Changes to a nanobody modelled against a DUF4136 domain-containing protein

The starting design was a nanobody (VHH) that sat against helices and an adjoining loop of a DUF4136 domain-containing protein from Pseudomonadota, using both its CDR loops and its framework. All structures here were generated by a model, and effects on binding were predicted from them rather than measured.

Target sequence: MLLAPAAVAHSPWGQYTVYRQKHLLILSSKTDPDSYPYSEVLVDAINREEPRAKARAARAKNIDRCYNLILTNQMQFMLLPRQTTNAMRENTGQFSDREALPIKTMYEFGNLVLSVRSDMEDNIVRVVTYSILEQLDKLPNASNPEEMLKIDSVHGESLTAIRKFLAEHRKS

Starting nanobody: EVQLVESGGGLVQPGRSLTLSCAASGFTVSDALMGWYRQAPGKQRELVAAIVRESTAYADSVKGRFTISRDNAKNSIYLQMNSLRPEDTALYYCAAWPRGTTDDYWGQGTQVTVSS

Co-folded model of the target and the binder:
């Protein structure tokens, strides 16, 4: 019996492309002028570190469409302003009459928050977060990793990636 | 051979404008992630603007004042710097990450000094 090489046998992207989408799509809104242009820079950075993600920016016509696409699990990753993201997660403001989105924070870039559905595979969240961490110098306004540890809404596997990154780079 | 050559720096008074240019050779800017970085004395280098394809992103400290742009015919990128402040004083670098490579390329930098 021959075993496949561990890296090939444990690639997180094989299952992702079978059960989700052929590309890691990061959703933003056309009505927010900053999130889509930033998402293009973000997916380029992710793909440089993790080319198997084949990440692409996606854009819905407005915030309500973004909400519905995430709620119905048609999209799983979202980049929007903090206030909007918090309102969706906590069902406040314009979303007070709607179901709270089951999302967690992956990383922050100034006022923009990258979020993911809570049911996303743990290894995907970890790999994507680590790819962002390896590319921080190409991402304007990216939060310091230590500051991310203080945010309650951060996904547990994003915290895992952040702690690993800090342990590997703390002496720099 | 990849080269990036910055130009357009100088001494200007607060409130004035400058345009920085970065001429690239050895790769096509339209396919690359390109950025403008700056480093002030005693400070860490910081990314101020990035462009990939038709999309741009800016550091909050320059948003609304600086504009990155690309001219594919001249294989160049630019940084339009308006409403300059003394805090913008720095050595400005052009950087590139061409498509299909993990290599990074940097220019030698052009000095911008904002002083009355």
């Amino acid at each position: 019996m021959l075993l496949a090489p561990a890296a090939v046998a444990h690639s997180p992207w094989g299952q992702y492309t079978v059960y989700r989408q052929k590309h890691l799509l990061i959703l933003s809104s056309k009505t927010d002028p900053d999130s889509y242009p930033y998402s293009e820079v973000l997916v380029d950075a992710i793909n440089r570190e993790e080319p198997r993600a084949k990440a692409r920016a996606a854009r819905a016509k407005n915030i309500d469409r973004c909400y519905n696409l995430i709620l119905t699990n048609q999209m799983q990753f979202m980049l929007l302003p903090r206030q909007t993201t918090n309102a969706m997660r906590e069902n406040t403001g314009q979303f007070s009459d709607r179901e709270a989105l089951p999302i967690k924070t992956m990383y922050e870039f100034g006022n923009l928050v990258l979020s993911v559905r809570s049911d996303m595979e743990d290894n995907i969240v970890r790999v994507v977060t680590y790819s962002i961490l390896e590319q921080l110098d190409k991402l304007p306004n990216a939060s310091n990793p230590e500051e991310m540890l203080k945010i309650d809404s951060v996904h547990g596997e994003s915290l895992t990636a952040i702690r690993k990154f800090l342990a590997e780079h703390r002496k720099s | 051979e990849v080269q990036l050559v910055e130009s357009g720096g100088g001494l200007v008074q607060p409130g004035r404008s400058l345009t920085l240019s970065c001429a690239a050779s050895g790769f096509t800017v339209s396919d690359a992630l390109m950025g403008w970085y700056r480093q002030a004395p005693g400070k860490q280098r910081e990314l101020v603007a990035a462009i990939v394809r038709e999309s741009t992103a800016y550091a909050d400290s320059v948003k609304g004042r600086f504009t990155i742009s690309r001219d594919n015919a001249k294989n160049s990128i630019y940084l339009q710097m308006n409403s300059l402040r003394p805090e913008d004083t720095a050595l400005y670098y052009c950087a590139a990450w061409p498509r299909g490579t993990t290599d990074d390329y940097w220019g030698q930098g052009t000095q911008v000094t904002v002083s009355s």

Residues are numbered sequentially along each chain, not by an antibody scheme. In CDR2, Val52, Ser55 and Ala57 lay along the target helix that runs through Pro37 to Asp44, and Arg53 formed a salt bridge with target Glu40. Trp97 of CDR3 touched target Arg48 and Lys138, and Leu33 of CDR1 met the same lysine. In the framework, Leu47 rested on target Lys138, Leu139 and Pro140, Tyr37 hydrogen-bonded to the backbone of target Asp137, and Lys63 paired with target Asp34. Binder Asp60 and the backbone of Tyr58 hydrogen-bonded to target Asn141.

Each mutant was made from, and compared with, the best design so far, called the parent. All changes were in the nanobody.

The first mutant combined V52Y, A57I and W97Q. Val52 had touched target Glu40, Val41 and Asp44, Ala57 target Tyr38 and Pro140, and Trp97 target Arg48 and Lys138. Predicted binding was far weaker, and no reliable pose emerged. The larger CDR2 side chains may have crowded the helix while glutamine removed an aromatic surface, but these effects could not be separated.

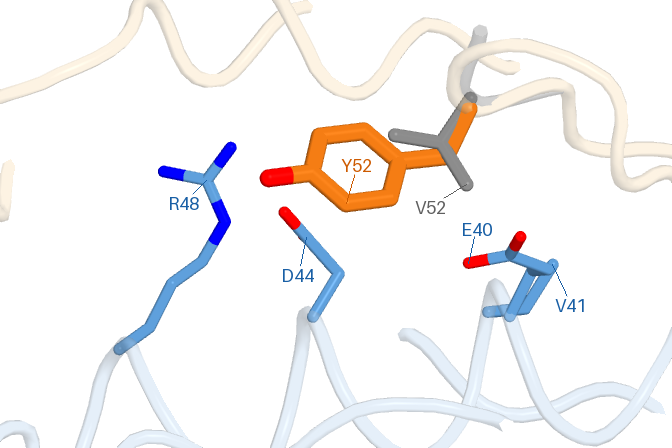
V52Y laid onto the parent's pose, with the old side chain in gray, the new one in orange, and target Glu40, Val41, Asp44 and Arg48 in blue. Throughout, dashed lines are the polar contacts of just the one model drawn; the discussion ignores those that don't recur across predictions.

D103A replaced a CDR3 aspartate that had no consistent contact with the target. This mutant outperformed the starting design by a wide margin in silico and became the parent. Ala103 made no lasting contact either, so contacts did not explain the gain. Removing the charge may have altered the loop's preferred shape.

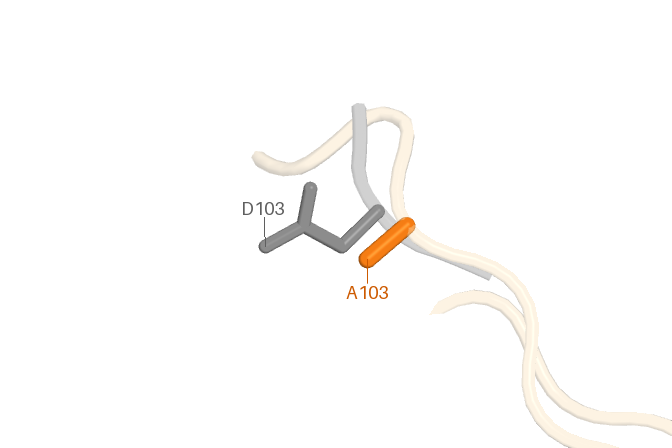
D103A, with no target residue near enough to draw.

A57S added a hydroxyl to the alanine lying against target Tyr38 and Pro140. The change was predicted to be very harmful, and the nanobody could no longer be placed with confidence. A polar group probably paid for shedding its water in this largely nonpolar spot without finding a hydrogen-bond partner.

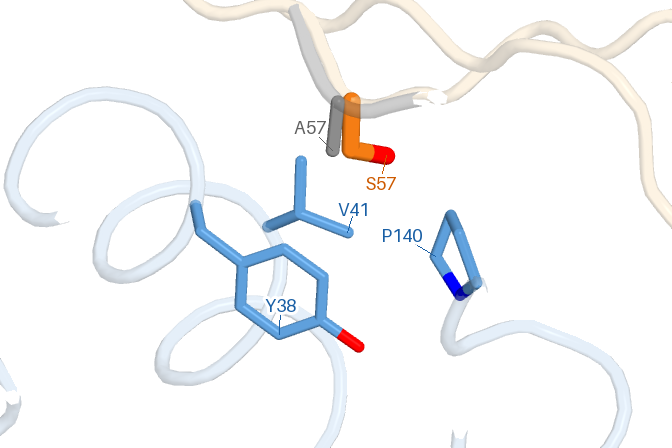
A57S laid onto the parent's pose beside target Tyr38, Val41 and Pro140.

R99L changed a CDR3 arginine with no stable partner on the target. It was expected to hurt binding. Leu99 settled against target Asp44, binder Arg53 gained a salt bridge to that residue, and the backbone of binder Thr102 bonded to target Arg48. However, binder Leu33 lost target Lys138, Val52 lost target Asp44, and Trp97 lost its backbone hydrogen bond to target Arg48. The rearrangement apparently cost more than it returned.

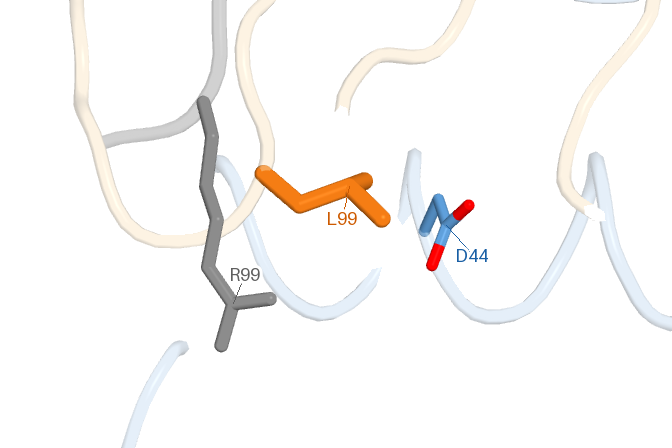
R99L with target Asp44.

L33Y and W97Y were made together, at two positions that touched target Lys138, with Trp97 also contacting target Arg48. The pair was predicted to improve binding and was carried forward. Tyr33 kept the contact with the lysine and added a hydrogen bond to its backbone, while Tyr97 lay against both target residues without the earlier backbone bond to Arg48. The new bond or the smaller ring may have helped, but neither change was tested alone.

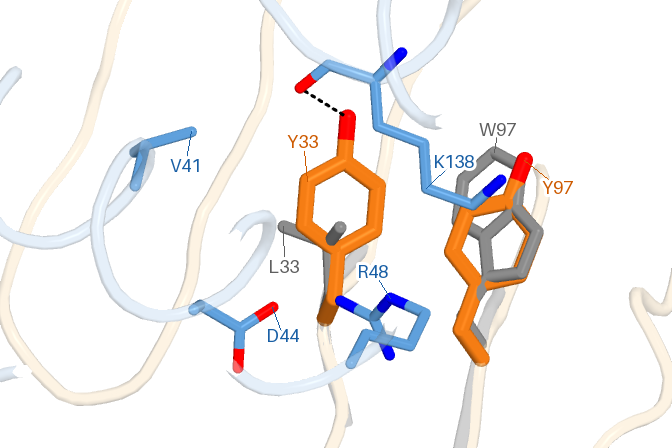
L33Y and W97Y with target Val41, Asp44, Arg48 and Lys138.

The next mutant carried Y33I, P98E and A103D. Tyr33 had bonded to target Lys138, whereas Pro98 and Ala103 had no regular contacts. It underperformed badly in silico. Ile33 touched target Asp44 instead, Glu98 and Asp103 only grazed target Arg48, and binder Arg53 gained a salt bridge to target Asp44. Undoing the favorable D103A was a likely contributor, though the other changes may have shared the cost.

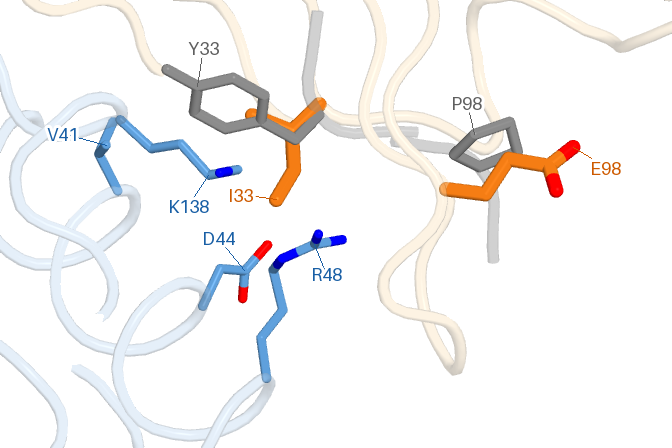
Y33I and P98E with target Val41, Asp44, Arg48 and Lys138.

E54D shortened a CDR2 glutamate that did not consistently reach the target. It was predicted to be harmless, and the parent was retained. Asp54 also stayed clear of the target, so keeping the same charge there presumably disturbed little.

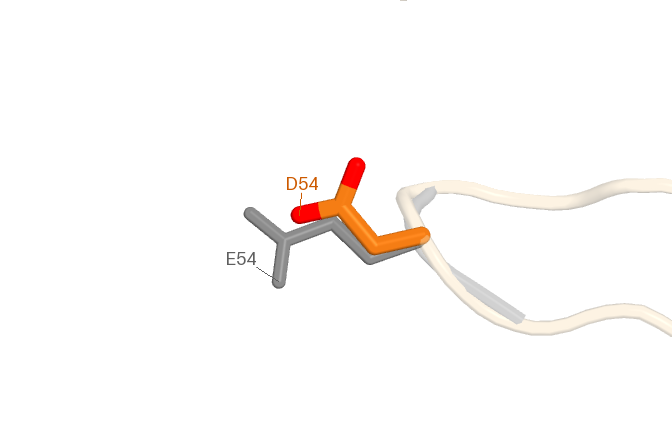
E54D, with no target residue close enough to show.

D104E lengthened a CDR3 aspartate that only brushed target Lys138. Predicted binding was about the same, and the change was not kept. Glu104 came near the like charge of target Asp137, but any repulsion seemed small, perhaps because water screened it.

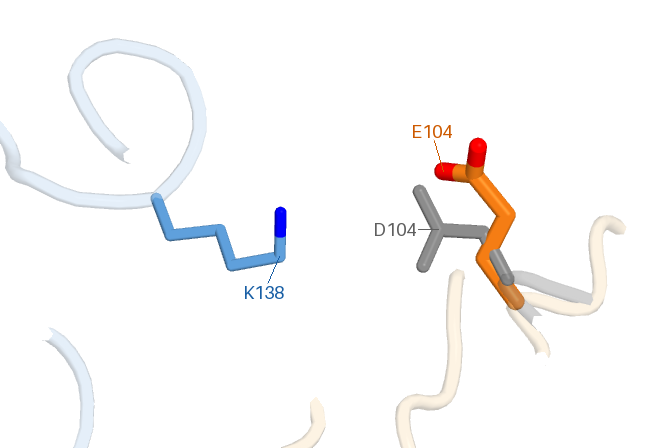
D104E with target Lys138.

Another mutant joined Y33E, A57V and Y58F. In the parent, Tyr33 held target Lys138, Ala57 touched target Tyr38, Val41 and Pro140, and the Tyr58 backbone bonded to target Asn141. The set was expected neither to help nor to hurt, and the parent stood. Glu33 formed a salt bridge with target Arg48 but approached the negative Asp44, which gained a bridge to binder Arg53 and lost contact with binder Val52. Val57 added target Pro37 to the alanine's contacts, and Phe58 kept the backbone bond. Gains and losses may have cancelled, and position 57 appeared to have room for a slightly larger nonpolar group.

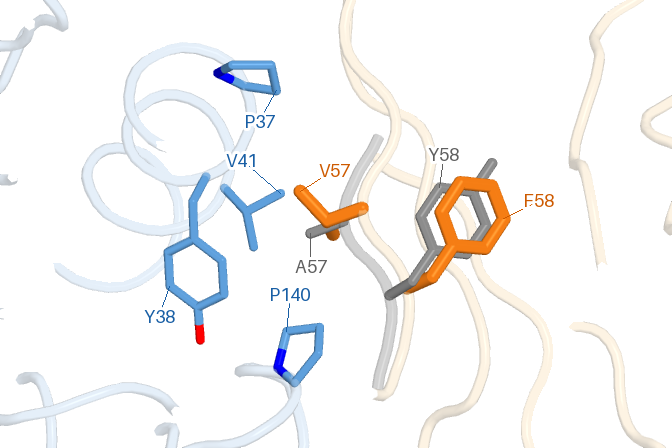
A57V and Y58F with target Pro37, Tyr38, Val41 and Pro140.

V52N and S55H altered two residues facing the helix, Val52 on target Val41 and Asp44 and Ser55 on target Pro37 and Glu40. Together they were predicted to impair binding severely, and the model found no convincing arrangement. A polar amide beside target Val41, a bulky ring in the serine's place, or both could have been responsible.

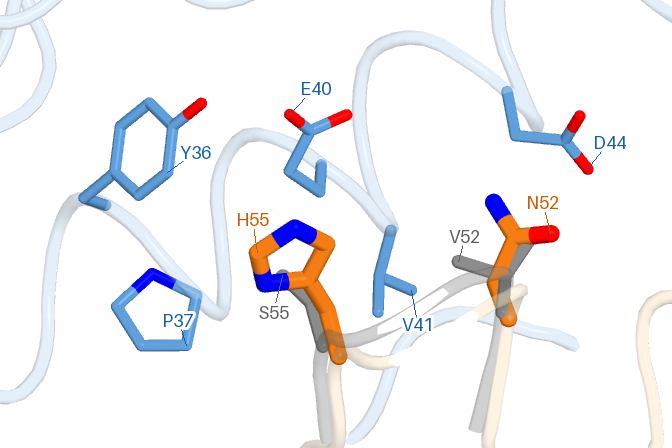
S55H and V52N with target Tyr36, Pro37, Glu40, Val41 and Asp44.

A50R replaced a CDR2 alanine in faint contact with target Pro140. Predicted binding was much weaker, with no dependable pose. The alanine probably occupied a space too tight for a long, charged side chain, even though it touched little itself.

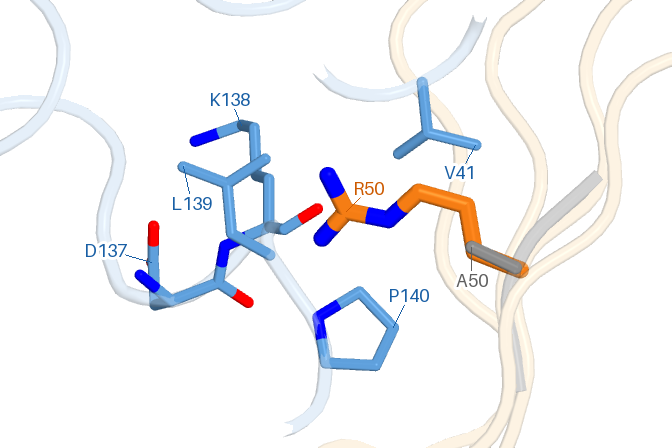
A50R laid onto the parent's pose among target Val41, Asp137, Lys138, Leu139 and Pro140.

S55A, at the serine against target Pro37 and Glu40, was paired with A103D, at an alanine with no persistent contact. The mutant underperformed the parent in silico. Ala55 kept both neighbors and Asp103 found no partner, so the contacts offered no explanation. The returning aspartate was the likelier cause given the earlier D103A result, although losing the hydroxyl may also have mattered.

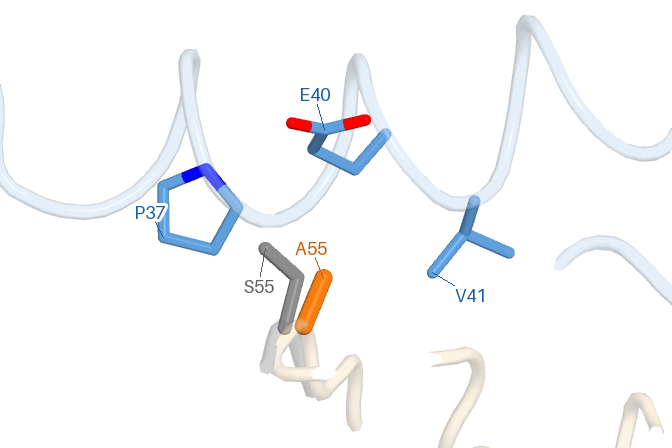
S55A with target Pro37, Glu40 and Val41.

R53W, S55G and Y97F came next. Arg53 had paired with target Glu40, Ser55 had touched target Pro37 and Glu40, and Tyr97 had lain against target Arg48 and Lys138. The combination was expected to hurt greatly. The nanobody shifted, leaving Trp53 on target Asp44 and Gly55 scarcely reaching the helix, while Phe97 touched target Lys138 and made a backbone hydrogen bond to target Arg48. The lost salt bridge and a looser CDR2 were plausible causes.

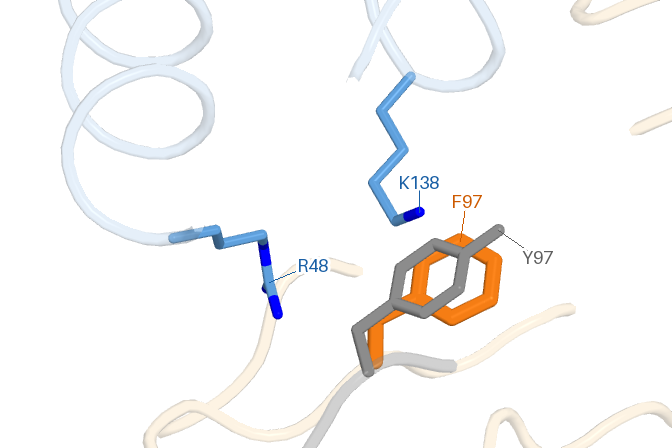
Y97F with target Arg48 and Lys138.

Y33F removed the hydroxyl from the tyrosine bonded to target Lys138, and the accompanying R99L replaced an arginine with no settled contact. This pair was predicted to be very harmful. Phe33 touched target Val41 and Lys138 without the hydrogen bond, Leu99 skimmed target Asp44, and binder Leu47 lost target Leu139. R99L had already been unfavorable alone and probably contributed again.

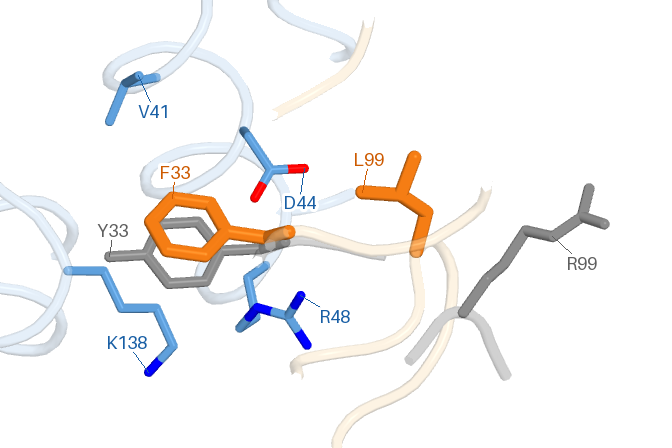
Y33F and R99L with target Val41, Asp44, Arg48 and Lys138.

The same Y33F change beside target Lys138 was then combined with T101G, at a CDR3 threonine lacking a regular partner. Predicted binding was essentially unchanged, and the parent remained. Phe33 still lay against the lysine, Gly101 brushed target Arg48, and the backbone of binder Pro98 gained a hydrogen bond to that arginine. This suggested that the Tyr33 hydrogen bond was dispensable or replaceable, and pointed further to R99L in the previous mutant.

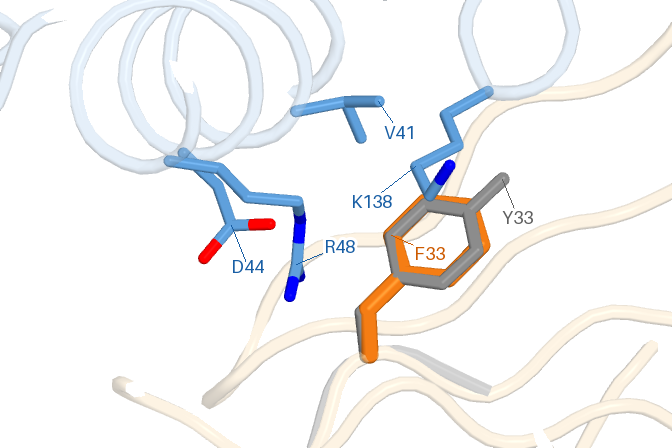
Y33F with target Val41, Asp44, Arg48 and Lys138.

S55D and Y97N changed the serine beside target Pro37 and Glu40 and the tyrosine against target Arg48 and Lys138. They were predicted to impair binding heavily, and no trustworthy pose was obtained. Asp55 may have been repelled by target Glu40, and Asn97 offered no ring for the long arginine and lysine side chains to rest on.

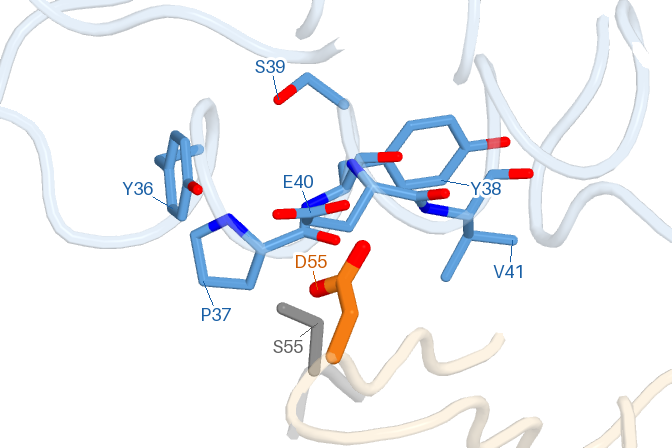
S55D laid onto the parent's pose beside target Tyr36 through Val41.

S55R and Y97E changed those same two contact residues, this time with A59L, at an alanine lightly touching target Pro140 and Asn141. Predicted binding was far weaker. Arg55 kept target Glu40 but lost Pro37, and Leu59 remained marginal. Glu97 formed salt bridges with target Arg48 and Lys138, while binder Tyr33 lost its hydrogen bond to the lysine. The new charge pairs evidently did not offset the costs, which may have included crowding at binder position 55 and partial burial of the glutamate.

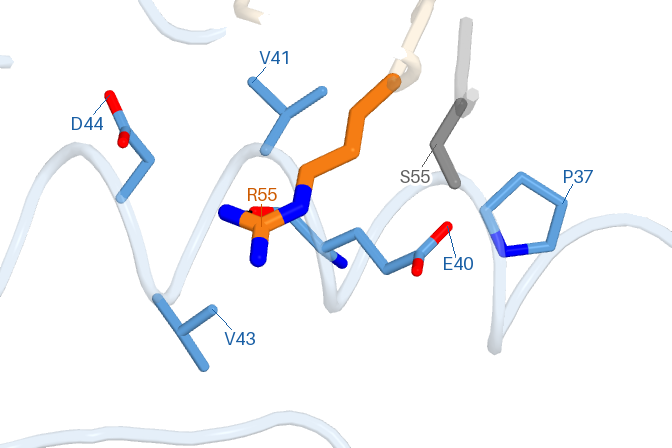
S55R with target Pro37, Glu40, Val41, Val43 and Asp44.

Y33L, Y58K and A59S were made together. Tyr33 had bonded to target Lys138, the Tyr58 backbone had bonded to target Asn141, and Ala59 had just reached target Pro140 and Asn141. The set was predicted to be helpful and was kept. Leu33 touched the lysine without a hydrogen bond, and Lys58 and Ser59 preserved their predecessors' contacts. The new contacts arose in CDR3, where the backbones of Pro98 and Ala103 bonded to target Arg48 and Arg99 leaned on target Asp44. The benefit may therefore have been indirect, and could not be assigned to one change.

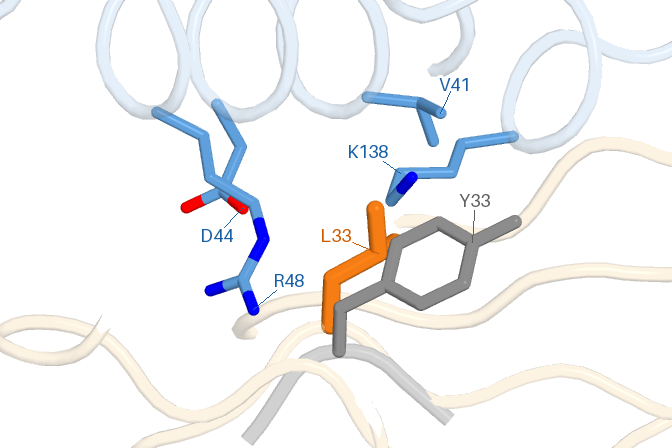
Y33L with target Val41, Asp44, Arg48 and Lys138.

That mutant was the best design overall, with far stronger predicted binding than the start. It carried Y58K, A59S, W97Y and D103A, with position 33 back at leucine.

Final nanobody: EVQLVESGGGLVQPGRSLTLSCAASGFTVSDALMGWYRQAPGKQRELVAAIVRESTAKSDSVKGRFTISRDNAKNSIYLQMNSLRPEDTALYYCAAYPRGTTADYWGQGTQVTVSS

Its confidently modelled interface kept the original framework and CDR2 contacts, and Ser55 also hydrogen-bonded to target Glu40. CDR3 surrounded target Arg48 with backbone hydrogen bonds from Pro98, Thr101, Thr102 and Ala103 and a salt bridge from Asp104, while Arg99 paired with target Asp44.

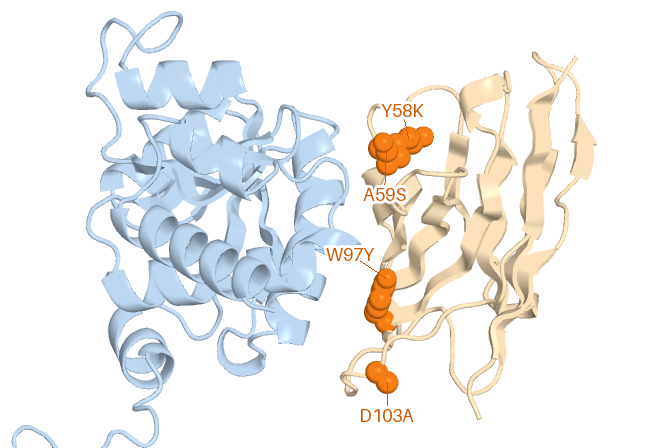
The final complex, with the target in pale blue, the nanobody in pale orange, and side chains that differ from the start as orange spheres.

Overall, the predictions favored a binder with compact CDR2 side chains against the target helix: valine at 52, serine at 55 and a small nonpolar residue at 57, supported by alanine at 50 and an arginine at 53 for target Glu40. They also favored an aromatic residue at 97 against target Arg48 and Lys138, arginine over leucine at 99, and alanine over aspartate at 103. Framework Tyr37, Leu47, Asp60 and Lys63 carried part of the interface but were never varied. Binder position 33 accepted several side chains, as did 58, which bonded through its backbone. The clearest things to avoid were arginine at 50, serine at 57, leucine at 99 and aspartate at 103. Bulky or polar replacements at 52, large or charged ones at 55 and nonaromatic ones at 97 were also disfavored, though each was seen only alongside other changes.